# Side-chain substitutions in an antibody Fv designed against a GIY-YIG nuclease

The target is a GIY-YIG nuclease family protein from a Betaproteobacteria bacterium. The modelled site combines a strand, the helices and connecting loop near the C-terminus, and part of the N-terminal helix.

Target sequence: MAHLSTRALAARARAAKRWYVYLILCRRGAIYTGIARNVAVRYAQHVAGTGARYTHANPPSCLLVKFACLNQSEASRMEAAIKRLAASDKRKLVDKTGATVRKLLFG

Starting Fv sequence: VH: QVQLQQPGTELVKPGASVKLSCKASGYTVTFSDMHWVKQRPGQGLEWIGHIDLSDDSTNYNEKFKRMATLTVDKSSSTAYMQLSSLTSEDSAVYYCARYSQRGGRKEEYWGQGTSVTVSS VL: EIQMTQTTSSLSASLGDRVTISCRASQDIIDDLNWYQQKPDGTVKLLIYYASKLASGVPSRFSGSGSGTDYSLTISNLEQEDIATYFCQQDLLSGPTFGGGTKLEIK

Computed backbone of the complex, before any changes:
């Protein structure tokens, strides 16, 4: 316990509050877009059929990509913008960086 | 296994243009951004821009917008960067790089770089 | 644009040493920070992404830490093959930018 500094504890707390936007490849090729603070936990909920109505009906195949977001507001804006993309454009996001995805979505 | 092949050297005269190639092999380039990076001798790295190999859309660092042009030939899986009106300050190594984060895991592949020397 | 600063341009250490290389961003980059290794022959490899995640095939003696504007790369148990220049890079906004690099030499 003495090896954790106040700065280290604060950094862990900030990381726990960070938001992500993420994409899941579902059966039959559908792509689900969501936001979460813990993508691994959220993905597990989707796999278990308790994550969302859509992924219950269309089970996940894999996590495609996630992007760290500045805050929940940006995560929601990115989610909405990604949902408007055609499926082929959503698949291209696996090759985008945080900077290039923002440029694509918001110019 | 993805490999990015670049020619090793280019010698050019001031005021000339050069077209640098970056050939991808071992993977298809459709759905992949190709990035270009400059490094002057003994200096750090500067991002020049990228091209989306699927639709040819480009994004440039404003510093390079007037001199660099990115293109792709999908039939040969080769990305190109043309540099115009070269001066001695453009003598540098130029890298191409490909980025992907499939399943949340980042993968990056870098070419070995092309050393461009601008000299009379 | 986001400026990345590595104040130490060169560093000498002995085999087996623990080395820490620092990087500072001009604004909060929310851990969207990469570390690259450039060998003397010019070969560039990604070492760390998202501030602390090890890239595939990178030895566990490399680790990344930090948050907000202050980040560090640590190499434990320094080996001869670690002779290289190390660059940090932000990947959050408006085209990626790199730190000036820290050249590591073994004495």
């Amino acid at each position: 316990m003495a090896h954790l500094s106040t700065r280290a504890l604060a950094a862990r707390a900030r990381a726990a509050k960070r938001w992500y936007v993420y994409l899941i490849l579902c059966r039959r090729g559908a792509i689900y877009t969501g936001i979460a603070r813990n993508v691994a936990v959220r993905y597990a909920q989707h796999v278990a059929g308790t994550g969302a109505r859509y992924t219950h009906a269309n089970p996940p195949s894999c996590l495609l990509v996630k992007f760290a977001c500045l805050n929940q507001s940006e995560a929601s804006r990115m989610e909405a913008a990604i949902k408007r993309l055609a499926a082929s454009d959503k698949r291209k996001l696996v090759d985008k960086t945080g900077a290039t995805v923002r440029k694509l979505l918001f110019g | 296994q993805v490999q990015l092949q670049q020619p090793g050297t280019e010698l050019v005269k001031p005021g000339a243009s050069v077209k640098l190639s970056c050939k991808a092999s071992g993977y298809t380039v459709t759905f992949s951004d190709m990035h270009w990076v400059k490094q002057r001798p003994g200096q750090g790295l500067e991002w020049i821009g990228h091209i989306d190999l699927s639709d040819d859309s480009t994004n440039y660092n404003e510093k390079f917008k007037r001199m660099a042009t990115l293109t792709v030939d999908k039939s040969s899986s080769t990305a190109y960067m043309q540099l115009s009106s070269l001066t001695s300050e453009d003598s540098a190594v130029y890298y191409c790089a490909r980025y992907s984060q499939r399943g949340g895991r980042k993968e990056e592949y870098w070419g070995q770089g092309t050393s461009v020397t601008v000299s009379s | 644009e986001i400026q990345m600063t590595q104040t130490t341009s060169s560093l000498s250490a002995s085999l087996g040493d623990r080395v820490t290389i620092s990087c500072r961003a001009s604004q909060d980059i929310i851990d969207d920070l990469n570390w690259y290794q450039q060998k003397p022959d010019g070969t560039v490899k990604l070492l760390i992404y998202y501030a602390s995640k090890l890239a595939s095939g990178v030895p566990s003696r490399f680790s990344g830490s930090g948050s907000g504007t202050d980040y560090s790369l640590t190499i434990s148990n320094l080996e001869q093959e670690d002779i290289a220049t190390y660059f940090c890079q932000q990947d959050l906004l408006s085209g990626p930018t790199f730190g000036g690099g820290t050249k590591l030499e073994i004495k």

Binder residues carry the prefix HC (heavy chain) or LC (light chain), and unprefixed residues belong to the target. Numbering is sequential along each chain and follows no antibody scheme. All structures and outcomes described here are computational predictions that have not been checked by experiment. Each variant is compared with the template, the best design up to that point, which is initially the starting Fv.

## HC S100V

HC S100V, in CDR-H3, is predicted to impair binding severely. The serine hydroxyl hydrogen-bonds to D95, whereas the valine variant cannot be placed reliably on the target. Valine's nonpolar, β-branched side chain may fit poorly beside the carboxylate or distort the loop.

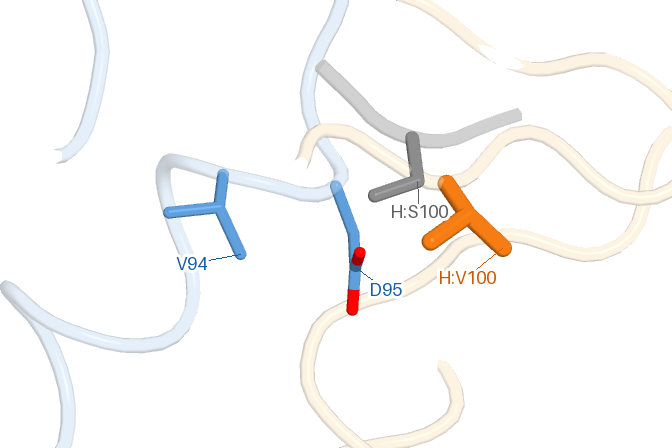
HC S100V is overlaid on the template's pose, with the old side chain in gray, the new one in orange, and target V94 and D95 in blue. Here and below, any dashes link polar atoms that lie close in one sampled model; the text follows the consensus of the predictions, so the two can differ.

## HC F31I

With HC F31I, predicted binding is essentially unchanged. This CDR-H1 phenylalanine only grazes D95, and isoleucine makes no consistent contact, so the ring appears dispensable. The HC G103 backbone bond to L64 and LC I30 packing against R18 also lapse, without evident cost. The template is retained.

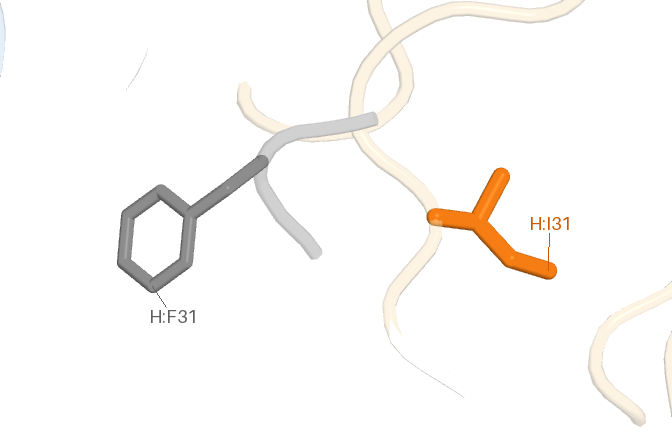
HC F31I is shown with the old binder laid onto the new pose and no target residue near enough to draw.

## HC S32G

HC S32G also leaves predicted binding about the same and is not adopted. The CDR-H1 serine rests against D95 and bonds to it through the backbone, while glycine hardly reaches it. Other losses include the hydrogen bond from HC S100 to D95, suggesting that some contacts around this aspartate are redundant.

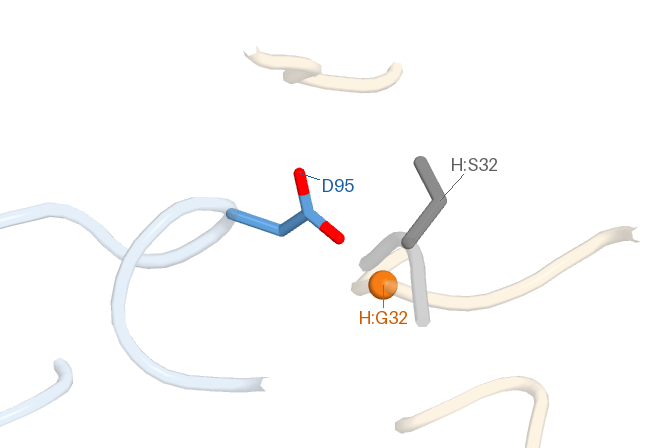
HC S32G is shown beside target D95.

## LC L93Q

No clear predicted gain or loss follows from LC L93Q, and the template stands. The CDR-L3 leucine brushes A99 and R102, and glutamine brushes only A99. Neighbouring backbone bonds to G98 and A99 disappear, but in this pose the position seems peripheral enough to accept a polar side chain.

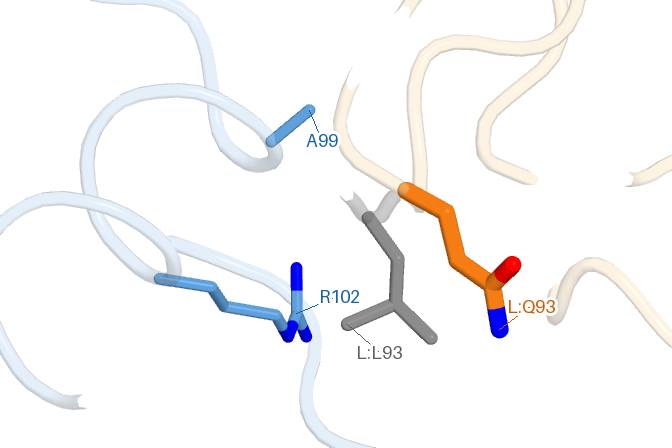
LC L93Q is shown with target A99 and R102.

## HC D52N

HC D52N causes a large predicted loss and is rejected. This CDR-H2 aspartate forms a salt bridge with K96, and the variant has no dependable bound pose. Because asparagine preserves the approximate size and shape of aspartate, the missing negative charge is the likeliest cause.

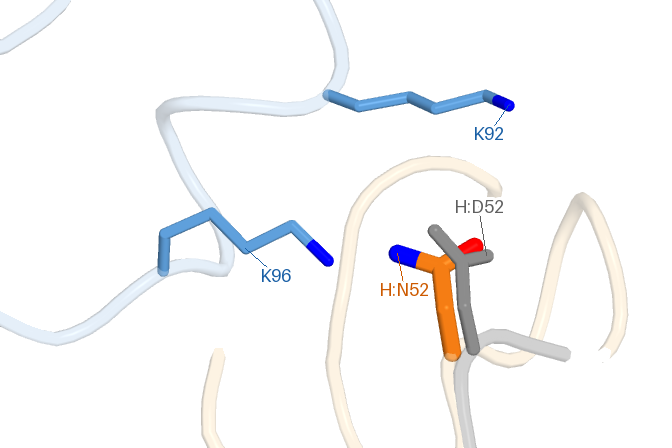
HC D52N is overlaid on the template's pose near target K92 and K96.

## HC S100R

Predicted binding is roughly unchanged by HC S100R, so serine stays. Arginine lies against D95 without the original hydrogen bond, and the LC D91 backbone bond to G98 is lost. The hydroxyl is therefore unlikely to be essential. Valine's penalty more plausibly reflects its branching or wholly nonpolar character, neither of which serine or arginine shares.

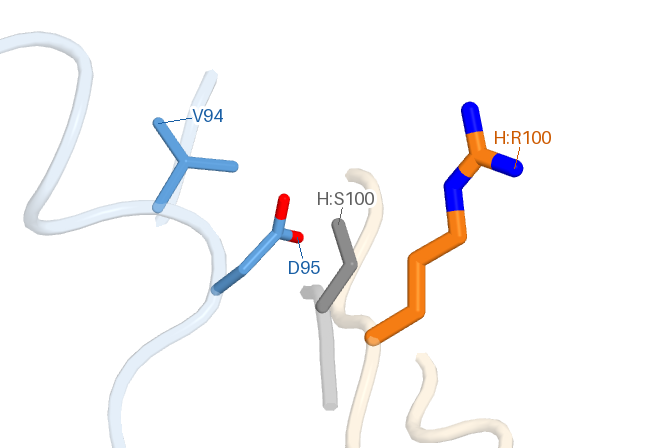
HC S100R is shown next to target V94 and D95.

## HC D33Y

HC D33Y sharply reduces predicted binding and is discarded. The CDR-H1 aspartate sits against K96 and forms a salt bridge with it, but no convincing complex emerges with tyrosine. Both the loss of charge and crowding by the aromatic ring could contribute.

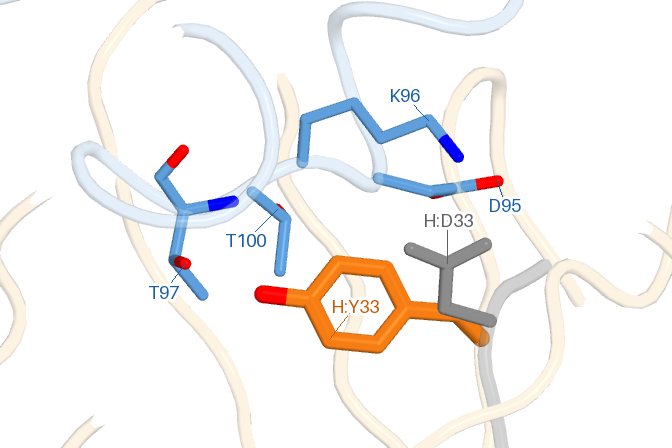
HC D33Y is overlaid on the template's pose among target D95, K96, T97 and T100.

## HC R98K and LC D31G

Together, HC R98K and LC D31G have little net effect on predicted binding, and neither is kept. In CDR-H3, lysine forms a salt bridge with D95, which arginine only skims. In CDR-L1, glycine gives up the aspartate's salt bridge to R18. CDR-L3 backbone bonds to G98 and A99 are also lost. The mutations may offset each other, or each may matter little.

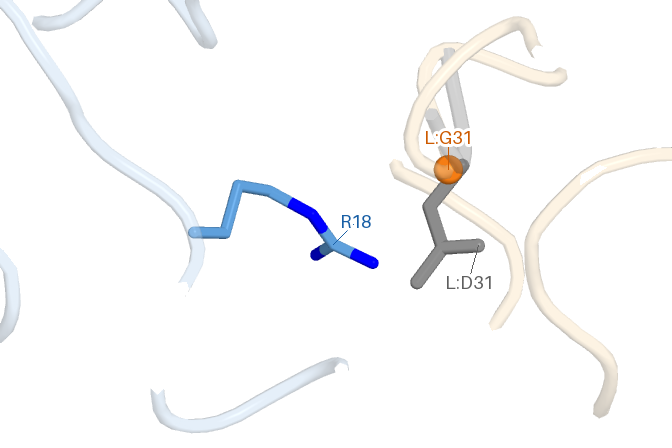
LC D31G is shown beside target R18.

## LC L93I

LC L93I is predicted to be approximately neutral and is not carried forward. Isoleucine settles against R102, where leucine makes only glancing contact with that residue and A99. Closer packing by a side chain of equal size thus brings no evident advantage.

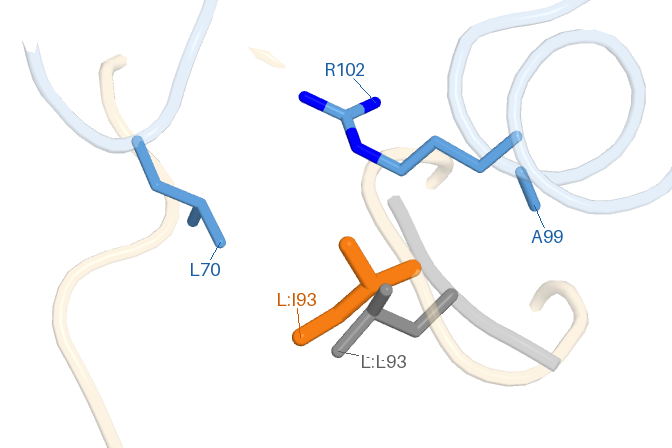
LC L93I is shown with target L70, A99 and R102.

## HC Y99V

HC Y99V is predicted to improve binding, and the variant becomes the template. The CDR-H3 tyrosine lies across D95, K96 and T97, whereas valine contacts only T97. LC S94 gains packing against K103, while other contacts, including the HC S100 bond to D95, are lost. A smaller side chain may let the Fv sit more comfortably against the target loop, although the contacts alone do not explain the gain.

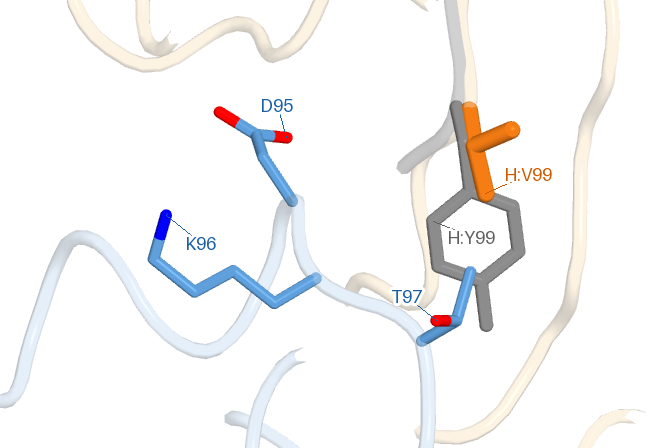
HC Y99V is shown against target D95, K96 and T97.

## HC V29F and LC L92Q

Combining HC V29F with LC L92Q gives a predicted gain, and both enter the template. Neither residue at HC 29, in CDR-H1, contacts the target consistently. In CDR-L3, glutamine exchanges leucine's packing against L70 and R102 for a hydrogen bond to the G98 backbone. Its own backbone bonds to A99 and keeps the bond to R102.

Heavy-chain hydrogen bonds also shift: HC H50 gains one to T100, for example, while HC S54 loses its bond to K92. Glutamine offers the more direct explanation, but this variant cannot apportion credit.

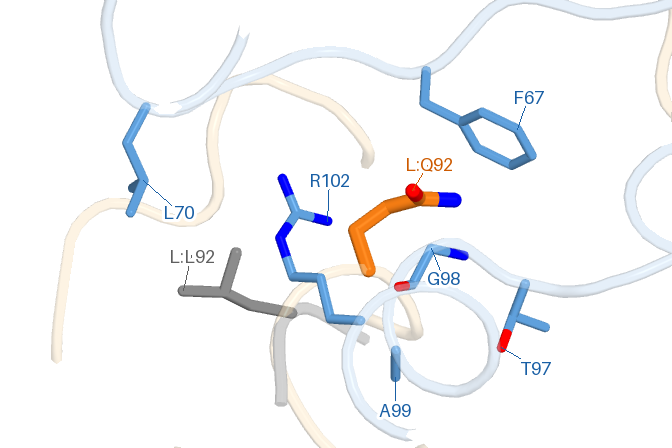
LC L92Q is shown with nearby target residues, including L70, G98, A99 and R102.

## LC Q92L

The reversion LC Q92L produces a large predicted loss, so glutamine is retained. Its hydrogen bonds to G98, A99 and R102 vanish, leaving leucine only loosely in touch with these residues and L70. The salt bridge from HC R102 to D95 also goes. Since HC F29 remains, this comparison isolates the value of glutamine in the present template, probably because its amide secures CDR-L3 against the target backbone.

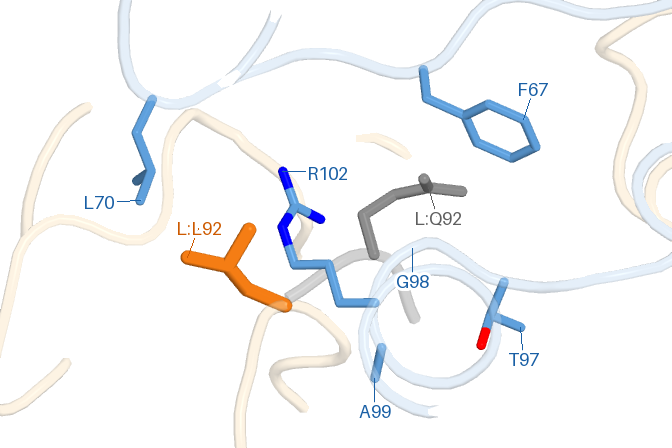
LC Q92L is shown amid target F67, L70, T97, G98, A99 and R102.

## HC E108S

Predicted binding is greatly improved by HC E108S, which joins the template. Neither glutamate nor serine at this CDR-H3 position makes a persistent target contact, so the effect appears indirect. HC R98 gains a salt bridge to D95, HC S32 packs against the same aspartate, and HC S54 regains its bond to K92, although HC Q101 loses bonds to D95 and K96. One possibility is that glutamate competes for HC R98 within the antibody, and its removal frees the arginine to engage the target.

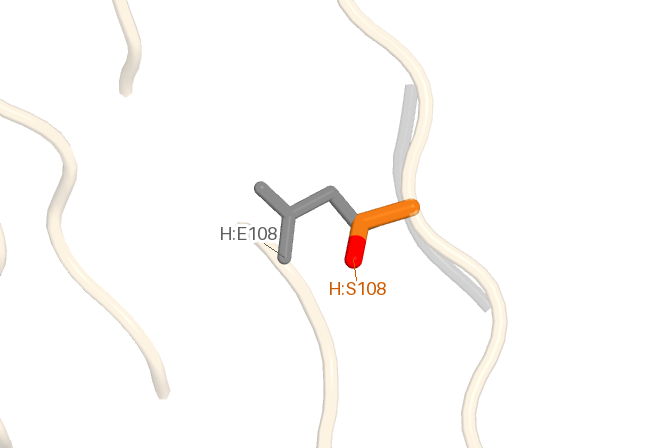
HC E108S is shown with no target residue close enough to be drawn.

## HC D33H and LC D28E

HC D33H paired with LC D28E is predicted to impair binding strongly, and both are dropped. Histidine contacts and hydrogen-bonds to D95 and K96, but lacks the aspartate's salt bridge to K96. In CDR-L1, the longer glutamate pairs with R14 in place of R18. The result agrees with HC D33Y in suggesting that K96 needs an acidic partner here, though the light-chain mutation may share responsibility.

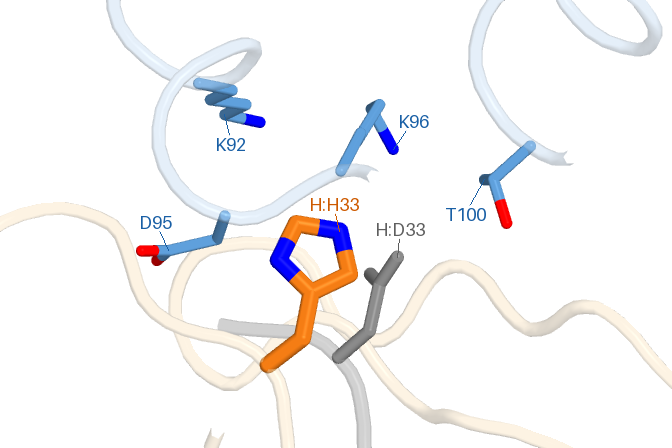
HC D33H is shown with target K92, D95, K96 and T100.

## LC I30V

LC I30V brings a large predicted loss, and isoleucine stays. In CDR-L1, isoleucine rests against A68 and L70, while valine touches these as well as R18 and C69. Elsewhere, the LC Q92 bond to G98 disappears and LC Y50 exchanges packing against K66 for a bond to its backbone. The shorter side chain may reseat the light chain unfavourably, so touching more residues need not mean fitting better.

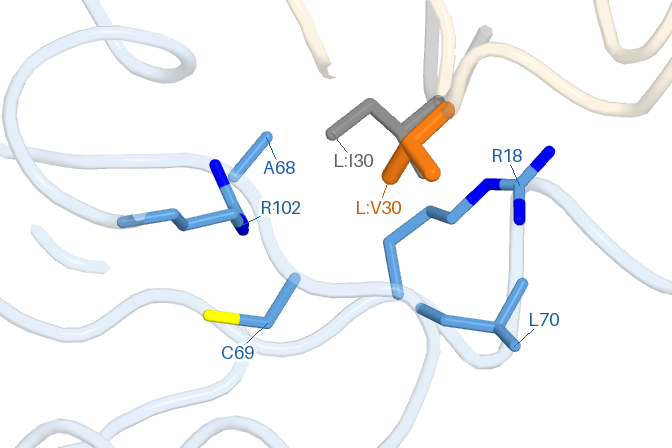
LC I30V is shown among target R18, A68, C69, L70 and R102.

## LC G95F

LC G95F leaves predicted binding much as it is, and the template is kept. Glycine and phenylalanine alike make only marginal contact with A99, suggesting that this CDR-L3 position has room for a ring but little use for one. HC Q101 regains its bond to the K96 backbone, while losses include the salt bridge from HC R102 to D95.

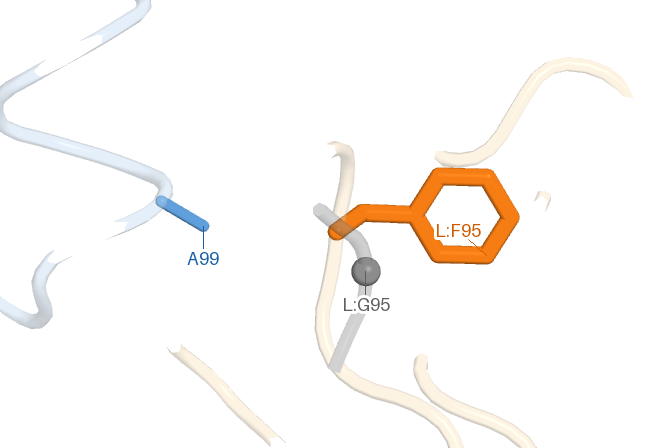
LC G95F is shown near target A99.

## LC L93G

With LC L93G, predicted binding is greatly reduced, and the mutation is rejected. In the current template, leucine packs against L70 and R102, whereas glycine scarcely reaches A99 and R102. The salt bridge from LC D28 to R18 is lost, and new heavy-chain packing against K96 and T100 does not compensate. Lost side-chain bulk or added loop flexibility could be responsible. Either would fit the tolerance of glutamine and isoleucine, although those variants derive from the starting Fv.

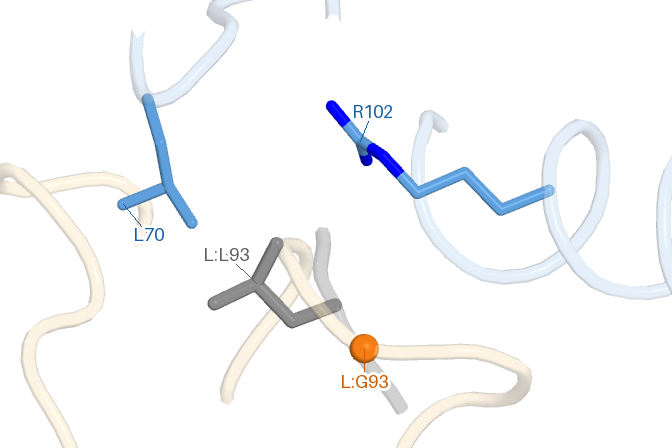
LC L93G is shown beside target L70 and R102.

## The final design and the target's preferences

The best design overall carries HC V29F, HC Y99V, HC E108S and LC L92Q. Its predicted binding is greatly improved over the starting Fv, and its interface is modelled with confidence.

Final Fv sequence: VH: QVQLQQPGTELVKPGASVKLSCKASGYTFTFSDMHWVKQRPGQGLEWIGHIDLSDDSTNYNEKFKRMATLTVDKSSSTAYMQLSSLTSEDSAVYYCARVSQRGGRKESYWGQGTSVTVSS VL: EIQMTQTTSSLSASLGDRVTISCRASQDIIDDLNWYQQKPDGTVKLLIYYASKLASGVPSRFSGSGSGTDYSLTISNLEQEDIATYFCQQDQLSGPTFGGGTKLEIK

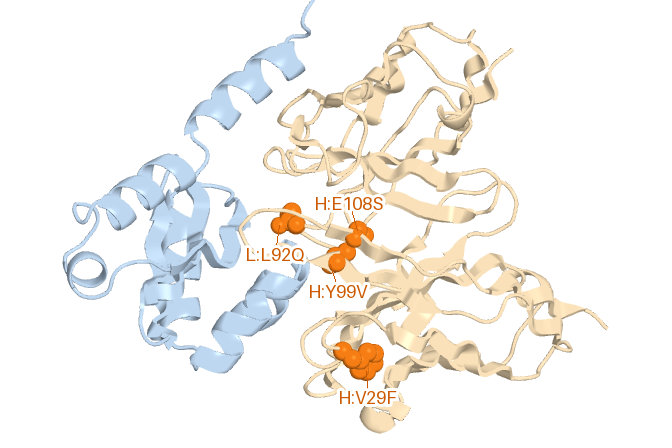
The final complex is shown with the target in pale blue, the binder in pale orange, and the side chains that differ from the start as orange spheres.

On the heavy chain, the predictions favour charge complementarity around D95 and K96. Aspartates at HC 33 and HC 52 pair with K96, while HC R98 and HC R102 pair with D95, whose individual contacts appear more expendable. Within CDR-H3, valine is preferred to tyrosine at HC 99, serine or arginine to valine at HC 100, and serine to glutamate at HC 108, even without direct contact.

On the light chain, the predictions favour isoleucine at LC 30 against A68 and L70, glutamine at LC 92 to bond with the G98 backbone, and a substantial side chain such as leucine at LC 93. HC 31, HC 32 and LC 95 tolerate the substitutions tried. The changes to avoid, on this modelled evidence, are neutralising the acids that face K96, placing valine at HC 100 or LC 30, restoring leucine at LC 92, and reducing LC 93 to glycine.